Interviewer: What is the target, and where is its binding site?

Designer: It is anaerobic nitrite reductase Glb1-1, a plant hemoglobin from the fabids. The site is a mostly helical surface mixing hydrophobic, polar and charged side chains. All structures and outcomes here are computed, not measured.

Interviewer: The target sequence is: MGTLDTKGFTEEQEALVVKSWNAMKKNSAELGLKLFLKIFEIAPSAQKLFSFLKDSKVPLEKNTKLKPHAMSVFLMTCESAVQLRKSGKVTVRESSLKKLGANHFKYGVVDEHFEVTKFALLETIKEAVPEMWSPAMKNAWGEAYDQLVNAIKSEMKPSS

The starting binder, a nanobody, is: QVQLQESGGGLVQAGGSLRLSCVASGRIDGFSLMVWFRQAPGKERKFVAAIFREDTYYAESVKGRFTISRDNAKNTVHLQMNSLKPEDTAVYYCHSFDGFVLVEYWGKGTQVTVSS

The predicted pose of the binder on its target:
């Protein structure tokens, strides 16, 4: 149990991620909002990365653009992590990763942003599927997220 | 910047069909998430459907009636809406997110009105 080989993403980790994702994805609008509220609670300055929040006068949870955006980010993050691992090989096209990397570079995303998002994501998943949550589930999602982030970071450079 | 333009809305009777299109100014690839949202007057925007790579996602209220599809050659996402109901009446928005936390793109919306 505690002796499982953690070298590479295991079939057991993939199964945990896929199963929990399938259980959560219907609720992506609410889970996305929770994710963003957690990120901004931990790192309020991250709000500056989002143009639609820059001059908003309403509370975050009442900003009519935040919830749809947060849903899209949550869907993209979770599904991208799942898709990277679903076939036992990376299937993300190089051009897609270059576009993601260039945008993250352009807007000045740094390691702290990825780490805050990782923490907030894991807490969101824990709250969303508490009956499935375990150290194994946390490790599985953490590894899936880390591999997605590493793929993005490998392409963080100016657009040509 | 990506710009999104929706089309295909209109007035239709209950039980009818409409096909919405969303044309993007930049190339839509298989790693880009494309989402349809809808918003009735005075309500929050609600998720309708999304497409990422080969996978599609639907709100329970539209599952089996709506189909999202992508035409990468024409840089277009479609929403085929069948068996329309009065509660489907809303402004439908195309949404794309480019980059993990950084930039959203929204179209200006297209009105769908379903009469009983």
């Amino acid at each position: 149990m505690g002796t499982l080989d953690t070298k590479g993403f295991t079939e057991e980790q993939e199964a945990l991620v896929v199963k929990s994702w399938n259980a959560m994805k219907k609720n992506s609008a609410e889970l996305g909002l929770k994710l963003f509220l957690k990120i901004f609670e931990i790192a309020p300055s991250a709000q500056k990365l989002f143009s639609f929040l820059k001059d908003s006068k309403v509370p975050l949870e009442k900003n009519t653009k935040l919830k749809p955006h947060a849903m899209s980010v949550f869907l993209m993050t979770c599904e991208s992590a799942v898709q990277l691992r679903k076939s036992g090989k990376v299937t993300v096209r190089e051009s897609s990763l270059k576009k993601l990397g260039a945008n993250h570079f352009k807007y000045g995303v740094v390691d702290e942003h990825f780490e805050v998002t990782k923490f907030a994501l894991l807490e969101t998943i824990k709250e969303a599927v508490p009956e499935m949550w375990s150290p194994a589930m946390k490790n599985a999602w953490g590894e899936a997220y880390d591999q997605l982030v590493n793929a993005i970071k490998s392409e963080m450079k100016p657009s040509s | 910047q990506v710009q999104l333009q929706e089309s295909g809305g209109g007035l239709v009777q209950a039980g009818g069909s409409l096909r919405l299109s969303c044309v993007a100014s930049g190339r839509i690839d298989g790693f880009s998430l494309m989402v349809w949202f809808r918003q009735a007057p005075g309500k929050e925007r609600k998720f309708v459907a999304a497409i990422f790579r080969e996978d599609t996602y639907y709100a329970e209220s539209v599952k089996g009636r709506f189909t999202i599809s992508r035409d990468n050659a024409k840089n277009t996402v479609h929403l085929q809406m069948n068996s329309l109901k009065p509660e489907d009446t809303a402004v439908y928005y195309c949404h794309s997110f480019d980059g993990f936390v950084l930039v959203e793109y929204w179209g200006k919306g297209t009105q769908v009105t379903v009469s009983s």

Numbering runs sequentially along each chain, not by an antibody scheme. Take Arg53 to Thr in CDR2 with Leu102 to Asn in CDR3. Arg53 touches target Gln83 and hydrogen-bonds to Thr91, while Leu102 rests against target His104 and Tyr107. Is this mutant a stronger or weaker binder?

Designer: Neither. It is predicted to be about on par with the parent sequence, meaning the best design so far, which stays. Thr53 only grazes target Glu79, and Asn102 target His69. Binder Glu104 loses its hydrogen bond to that histidine, but Val101 picks up target Tyr107, perhaps compensating.

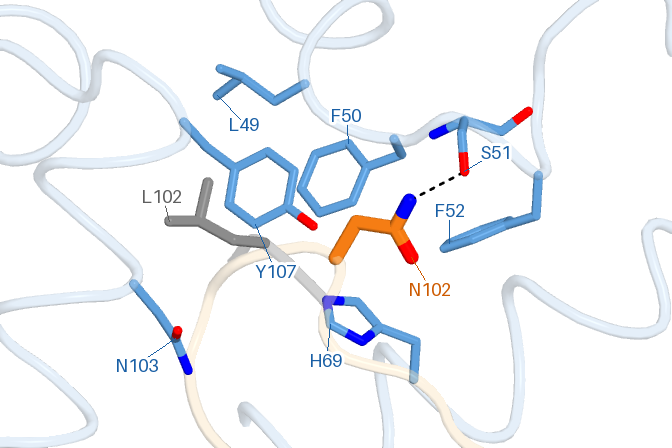
Leu102 to Asn near target His69 and Tyr107, with the old side chain gray, the new one orange and target residues blue. Only one of the repeated predictions is pictured each time, with dashes for its possible hydrogen bonds; some don't hold up in repeat predictions, and the text doesn't count them.

Interviewer: Consider Arg27 to Gly in CDR1, Phe52 to Tyr in CDR2 and Gly99 to Arg in CDR3. Phe52 lies against target Glu79, Ser80 and Gln83. Arg27 brushes target Lys99, and Gly99 skims target Met76, Leu100, Asn103 and His104. Is binding preserved, improved or reduced?

Designer: Reduced, by prediction, and no reliable pose emerges. Arginine may crowd the space around the former glycine, but the edits cannot be separated.

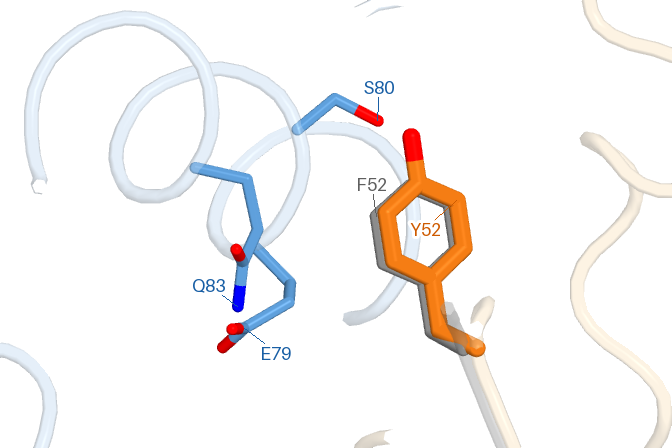
Phe52 to Tyr, laid onto the earlier pose, beside target Glu79, Ser80 and Gln83.

Interviewer: In CDR1, Gly30 lightly touches target Ser96. Is Gly30 to Ala likely to gain or lose affinity?

Designer: Likely neither; predicted affinity holds. Alanine makes no lasting target contact, so its methyl group seems tolerated without adding anything. The parent sequence stays.

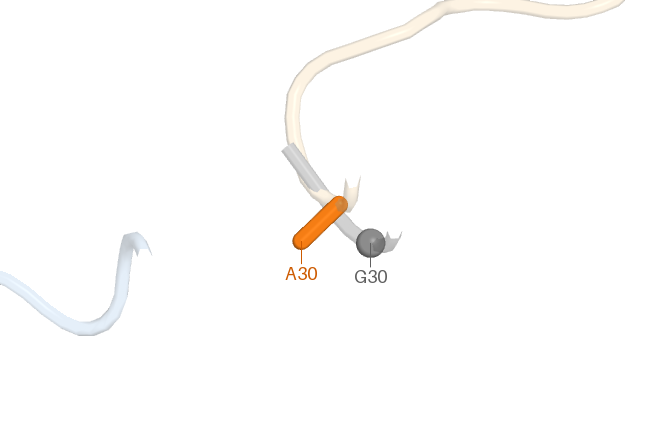
Gly30 to Ala, with no target residue close enough to draw.

Interviewer: Binder Asp98, in CDR3, contacts target Lys99 and hydrogen-bonds to Asn103, while Leu102 meets target His104 and Tyr107. Does Asp98 to Asn with Leu102 to Gly bind more strongly or weakly?

Designer: More weakly, the prediction says, with no dependable pose. Glycine removes a hydrophobic side chain and may loosen the loop, though either edit could be responsible.

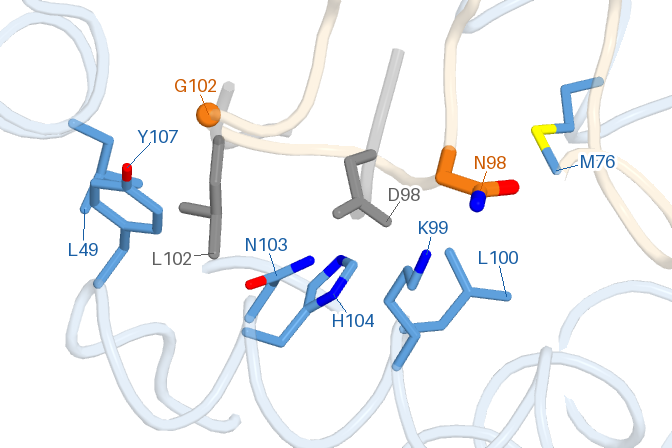
Leu102 to Gly and Asp98 to Asn near target Lys99, Asn103, His104 and Tyr107.

Interviewer: What about Arg27 to Lys with Phe100 to Ile? Arg27 grazes target Lys99, and Phe100, in CDR3, sits against target His104 and Thr117. Is binding preserved, improved or reduced?

Designer: Preserved in the model, so neither edit is kept. Lys27 has no steady partner, and Ile100 meets target Leu100. Small contact gains and losses elsewhere may cancel out.

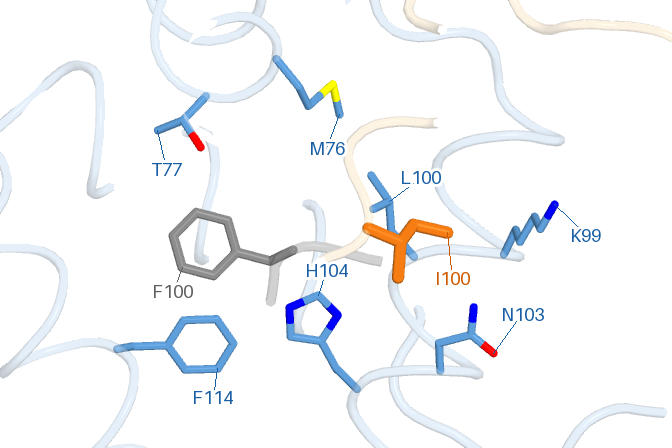
Phe100 to Ile among target Met76, Leu100 and His104.

Interviewer: Assess Asp98 to Arg, which replaces the side chain touching target Lys99 and Asn103. Is affinity likely to rise or fall?

Designer: It is expected to fall. The mutant cannot be placed confidently, but a long, positive side chain beside target Lys99 plausibly brings repulsion or crowding.

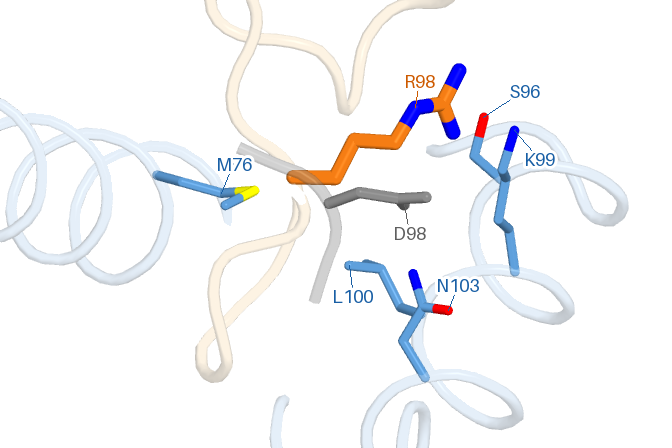
Asp98 to Arg near target Lys99 and Asn103.

Interviewer: Phe31, in CDR1, nestles against target Ser80, Val92, Ser96 and Leu100. Is the Phe31 to Trp mutant stronger or weaker?

Designer: Stronger, as predicted, and it becomes the parent sequence. Trp31 covers target Met76, Glu79, Ser80, Gln83 and Val92, suggesting that the larger ring spans this helix face better. Elsewhere, binder Leu33 takes over from Phe47 against target Met71, and binder Glu104 loses its hydrogen bond to target His69.

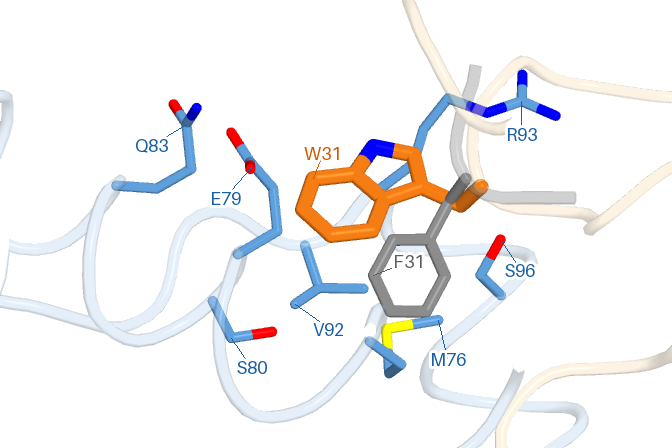
Phe31 to Trp, with the old binder laid onto the new pose, near target Met76, Glu79, Gln83 and Val92.

Interviewer: In this parent sequence, Asp98 forms a salt bridge with target Lys99. Is binding preserved, improved or reduced by Asp98 to Asn alone?

Designer: Improved, by prediction, and the edit is carried forward. Asn98 merely brushes target Ser72, which binder Phe97 stops touching, so the contacts don't explain the gain. The earlier loss involving Asn98 may reflect its companion Gly102 or the different parent sequence.

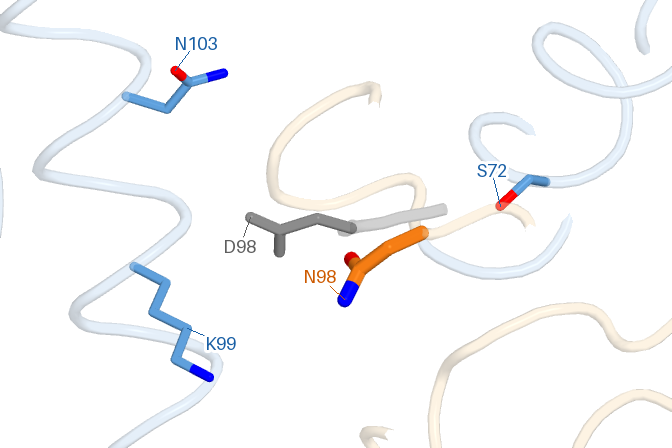
Asp98 to Asn with target Ser72, Lys99 and Asn103.

Interviewer: Take Phe97 to Val, Phe100 to Trp and Glu104 to Asp, all in CDR3. Phe97 now touches target Pro68 and His69, Phe100 touches target Met76 and Leu100, and Glu104 pairs with target Lys65. Is a gain or loss of affinity likely?

Designer: A gain is predicted, and all three enter the parent sequence. Val97 keeps its position's partners and adds target Ser72. Trp100 does likewise, adding a hydrogen bond to target Thr77. Asp104 has no stable contact, while Asn98 reaches target Met76. Tryptophan's ring NH, which phenylalanine lacks, may help, but no edit can be credited alone.

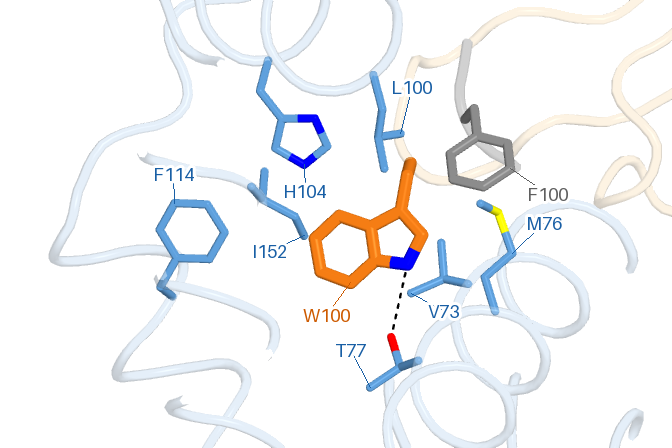
Phe100 to Trp near target Met76, Thr77 and Leu100.

Interviewer: Consider Trp31 to Glu, Asp55 to Ile and Asn98 to Tyr. Trp31 covers the patch around target Met76 and Val92, Asp55 in CDR2 forms a salt bridge with target Lys25, and Asn98 touches target Met76. Stronger or weaker?

Designer: Weaker in the model, so they are dropped. Glu31 retains only target Met76, which Tyr98 also touches, and Ile55 meets target Lys25 and Glu79 without a charge pair. Losing the ring and the salt bridge probably outweighs new hydrogen bonds elsewhere.

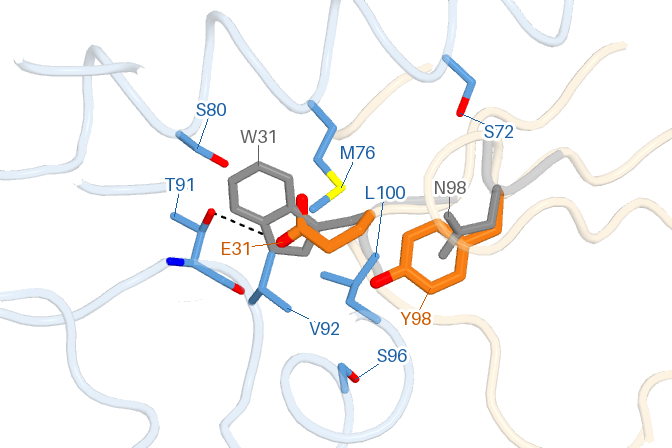
Trp31 to Glu and Asn98 to Tyr near target Met76, Ser80 and Val92.

Interviewer: Val101, in CDR3, just reaches target Lys99 and Leu100. Does Val101 to Thr preserve, improve or reduce binding?

Designer: Predicted binding is preserved, and valine stays. Thr101 settles against target Ser96 and Lys99, and Trp100 also reaches that serine, but these contacts apparently add little.

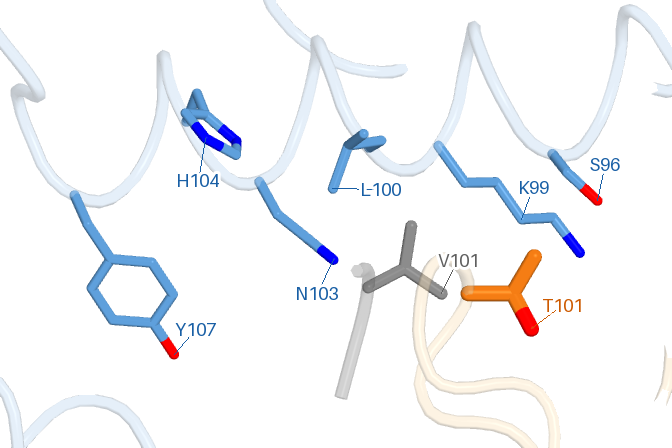
Val101 to Thr near target Ser96, Lys99 and Leu100.

Interviewer: Assess Ser32 to Asn with Leu102 to Met. Ser32, in CDR1, has no regular target contact, and Leu102 now lies against target Phe50 and His69. Gain or loss?

Designer: A predicted gain in affinity, and both join the parent sequence. Asn32 also lacks a steady contact, and Met102 keeps the same partners. Trp31 gains a hydrogen bond to the backbone of target Thr91 but leaves Ser80. Target Ser96 gains contact with binder Trp100 and loses its hydrogen bond to binder Asp29. The loops may settle differently, though which edit matters is unclear.

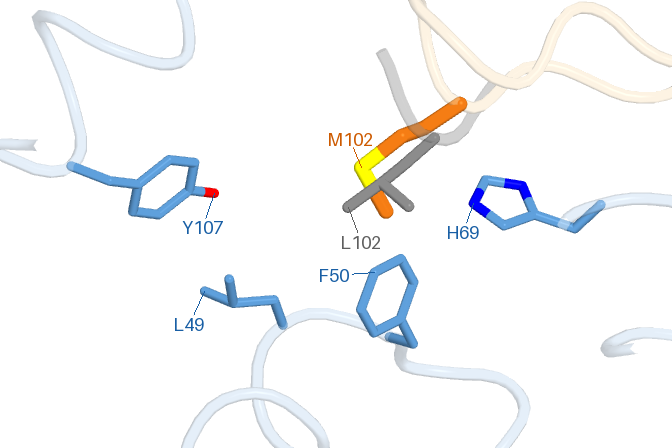
Leu102 to Met beside target Phe50 and His69.

Interviewer: Val101 now rests on target Ser96 and Lys99. In this setting, is Val101 to Thr stronger or weaker?

Designer: Neither; computed binding is about level, and the parent sequence stands. Threonine, similar in shape, keeps both partners. Binder Asp29 regains its bond to target Ser96, while Trp31 and Arg53 lose bonds to target Thr91, possibly an even trade.

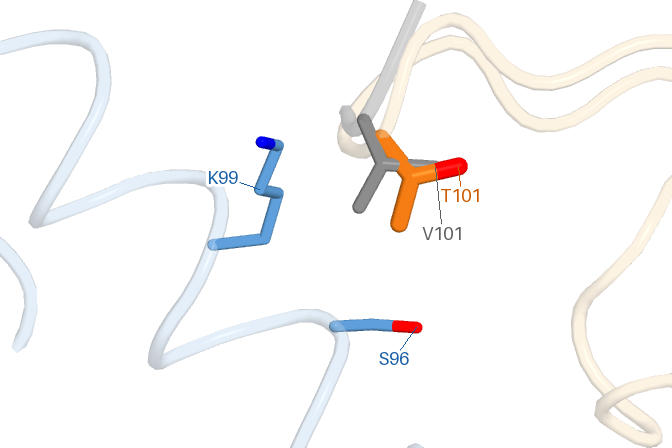
Val101 to Thr beside target Ser96 and Lys99.

Interviewer: Binder Arg27 now lies against target Arg93, bringing positive charges together. Is binding preserved, improved or reduced after Arg27 to His?

Designer: Preserved, by prediction, so arginine remains. His27 touches target Arg93 and hydrogen-bonds to it. That looks more favorable, but the contacts don't explain why no gain follows.

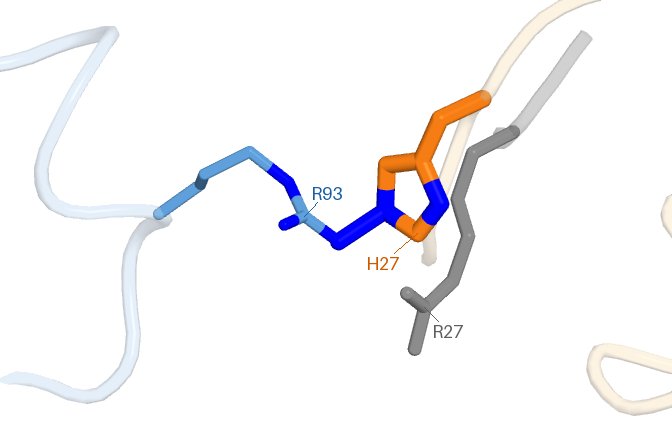
Arg27 to His beside target Arg93.

Interviewer: Take Val97 to Leu, Asn98 to Phe and Trp100 to Phe. Val97 touches target Pro68 and Ser72. Asn98 touches target Met76 and hydrogen-bonds to Ser96. Trp100 sits among target residues including Met76, Val92, Leu97, Leu100 and Leu148, bonded to Thr77. Is affinity likely to rise or fall?

Designer: It is predicted to fall. Leu97 keeps the same partners, and Phe98 meets target Met76, Ser96 and Leu100 without the hydrogen bond. Phe100 moves to target Phe50, His104 and Val109, and the binder's hydrogen bonds to target Thr91 disappear. Vacating the tryptophan's pocket is a plausible cause, though not an isolated one.

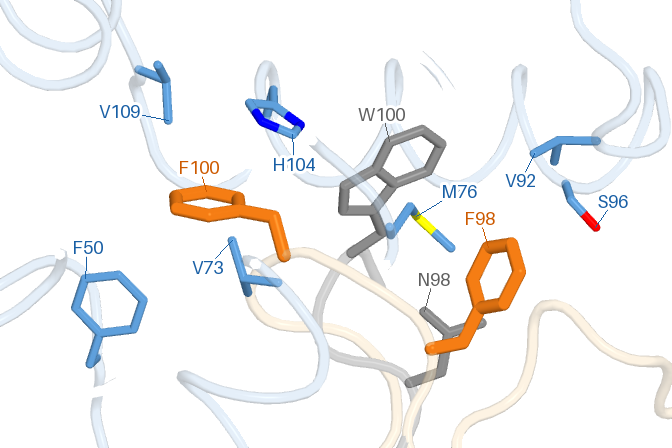
Trp100 to Phe and Asn98 to Phe near target Phe50, Met76, Ser96 and His104.

Interviewer: Which design comes out best overall?

Designer: The one carrying Trp31, Asn32, Val97, Asn98, Trp100, Met102 and Asp104. It is predicted to bind far better than the start, with a confidently modelled interface. Its sequence is: QVQLQESGGGLVQAGGSLRLSCVASGRIDGWNLMVWFRQAPGKERKFVAAIFREDTYYAESVKGRFTISRDNAKNTVHLQMNSLKPEDTAVYYCHSVNGWVMVDYWGKGTQVTVSS

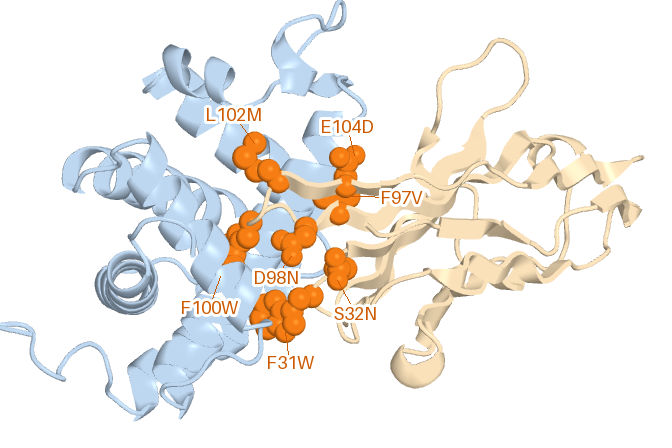
The whole final complex, with the target pale blue, the binder pale orange and side chains that differ from the start as orange spheres.

Interviewer: What does this target want from a binder?

Designer: The predictions favor two large aromatic side chains around target Met76. Binder Trp31, which helps as a lone edit, spans toward target Gln83 and Val92 and bonds to Thr91. Binder Trp100, supported only by combined edits, fills a largely hydrophobic pocket and bonds to target Thr77.

With Trp31 present, they favor neutral asparagine over aspartate at binder position 98. The best model also has compact Val97 against target Pro68 and Ser72, flexible Met102 against target Phe50 and His69, and salt bridges from binder Arg53 and Asp55 to target Glu79 and Lys25, respectively. Modest substitutions at binder positions 27, 30 and 101 change little.

The predictions disfavor arginine at binder position 98, at least in the starting design. With less certainty about the individual causes, they also disfavor combinations that remove either tryptophan while putting an aromatic ring at 98, or that place arginine at 99 or glycine at 102.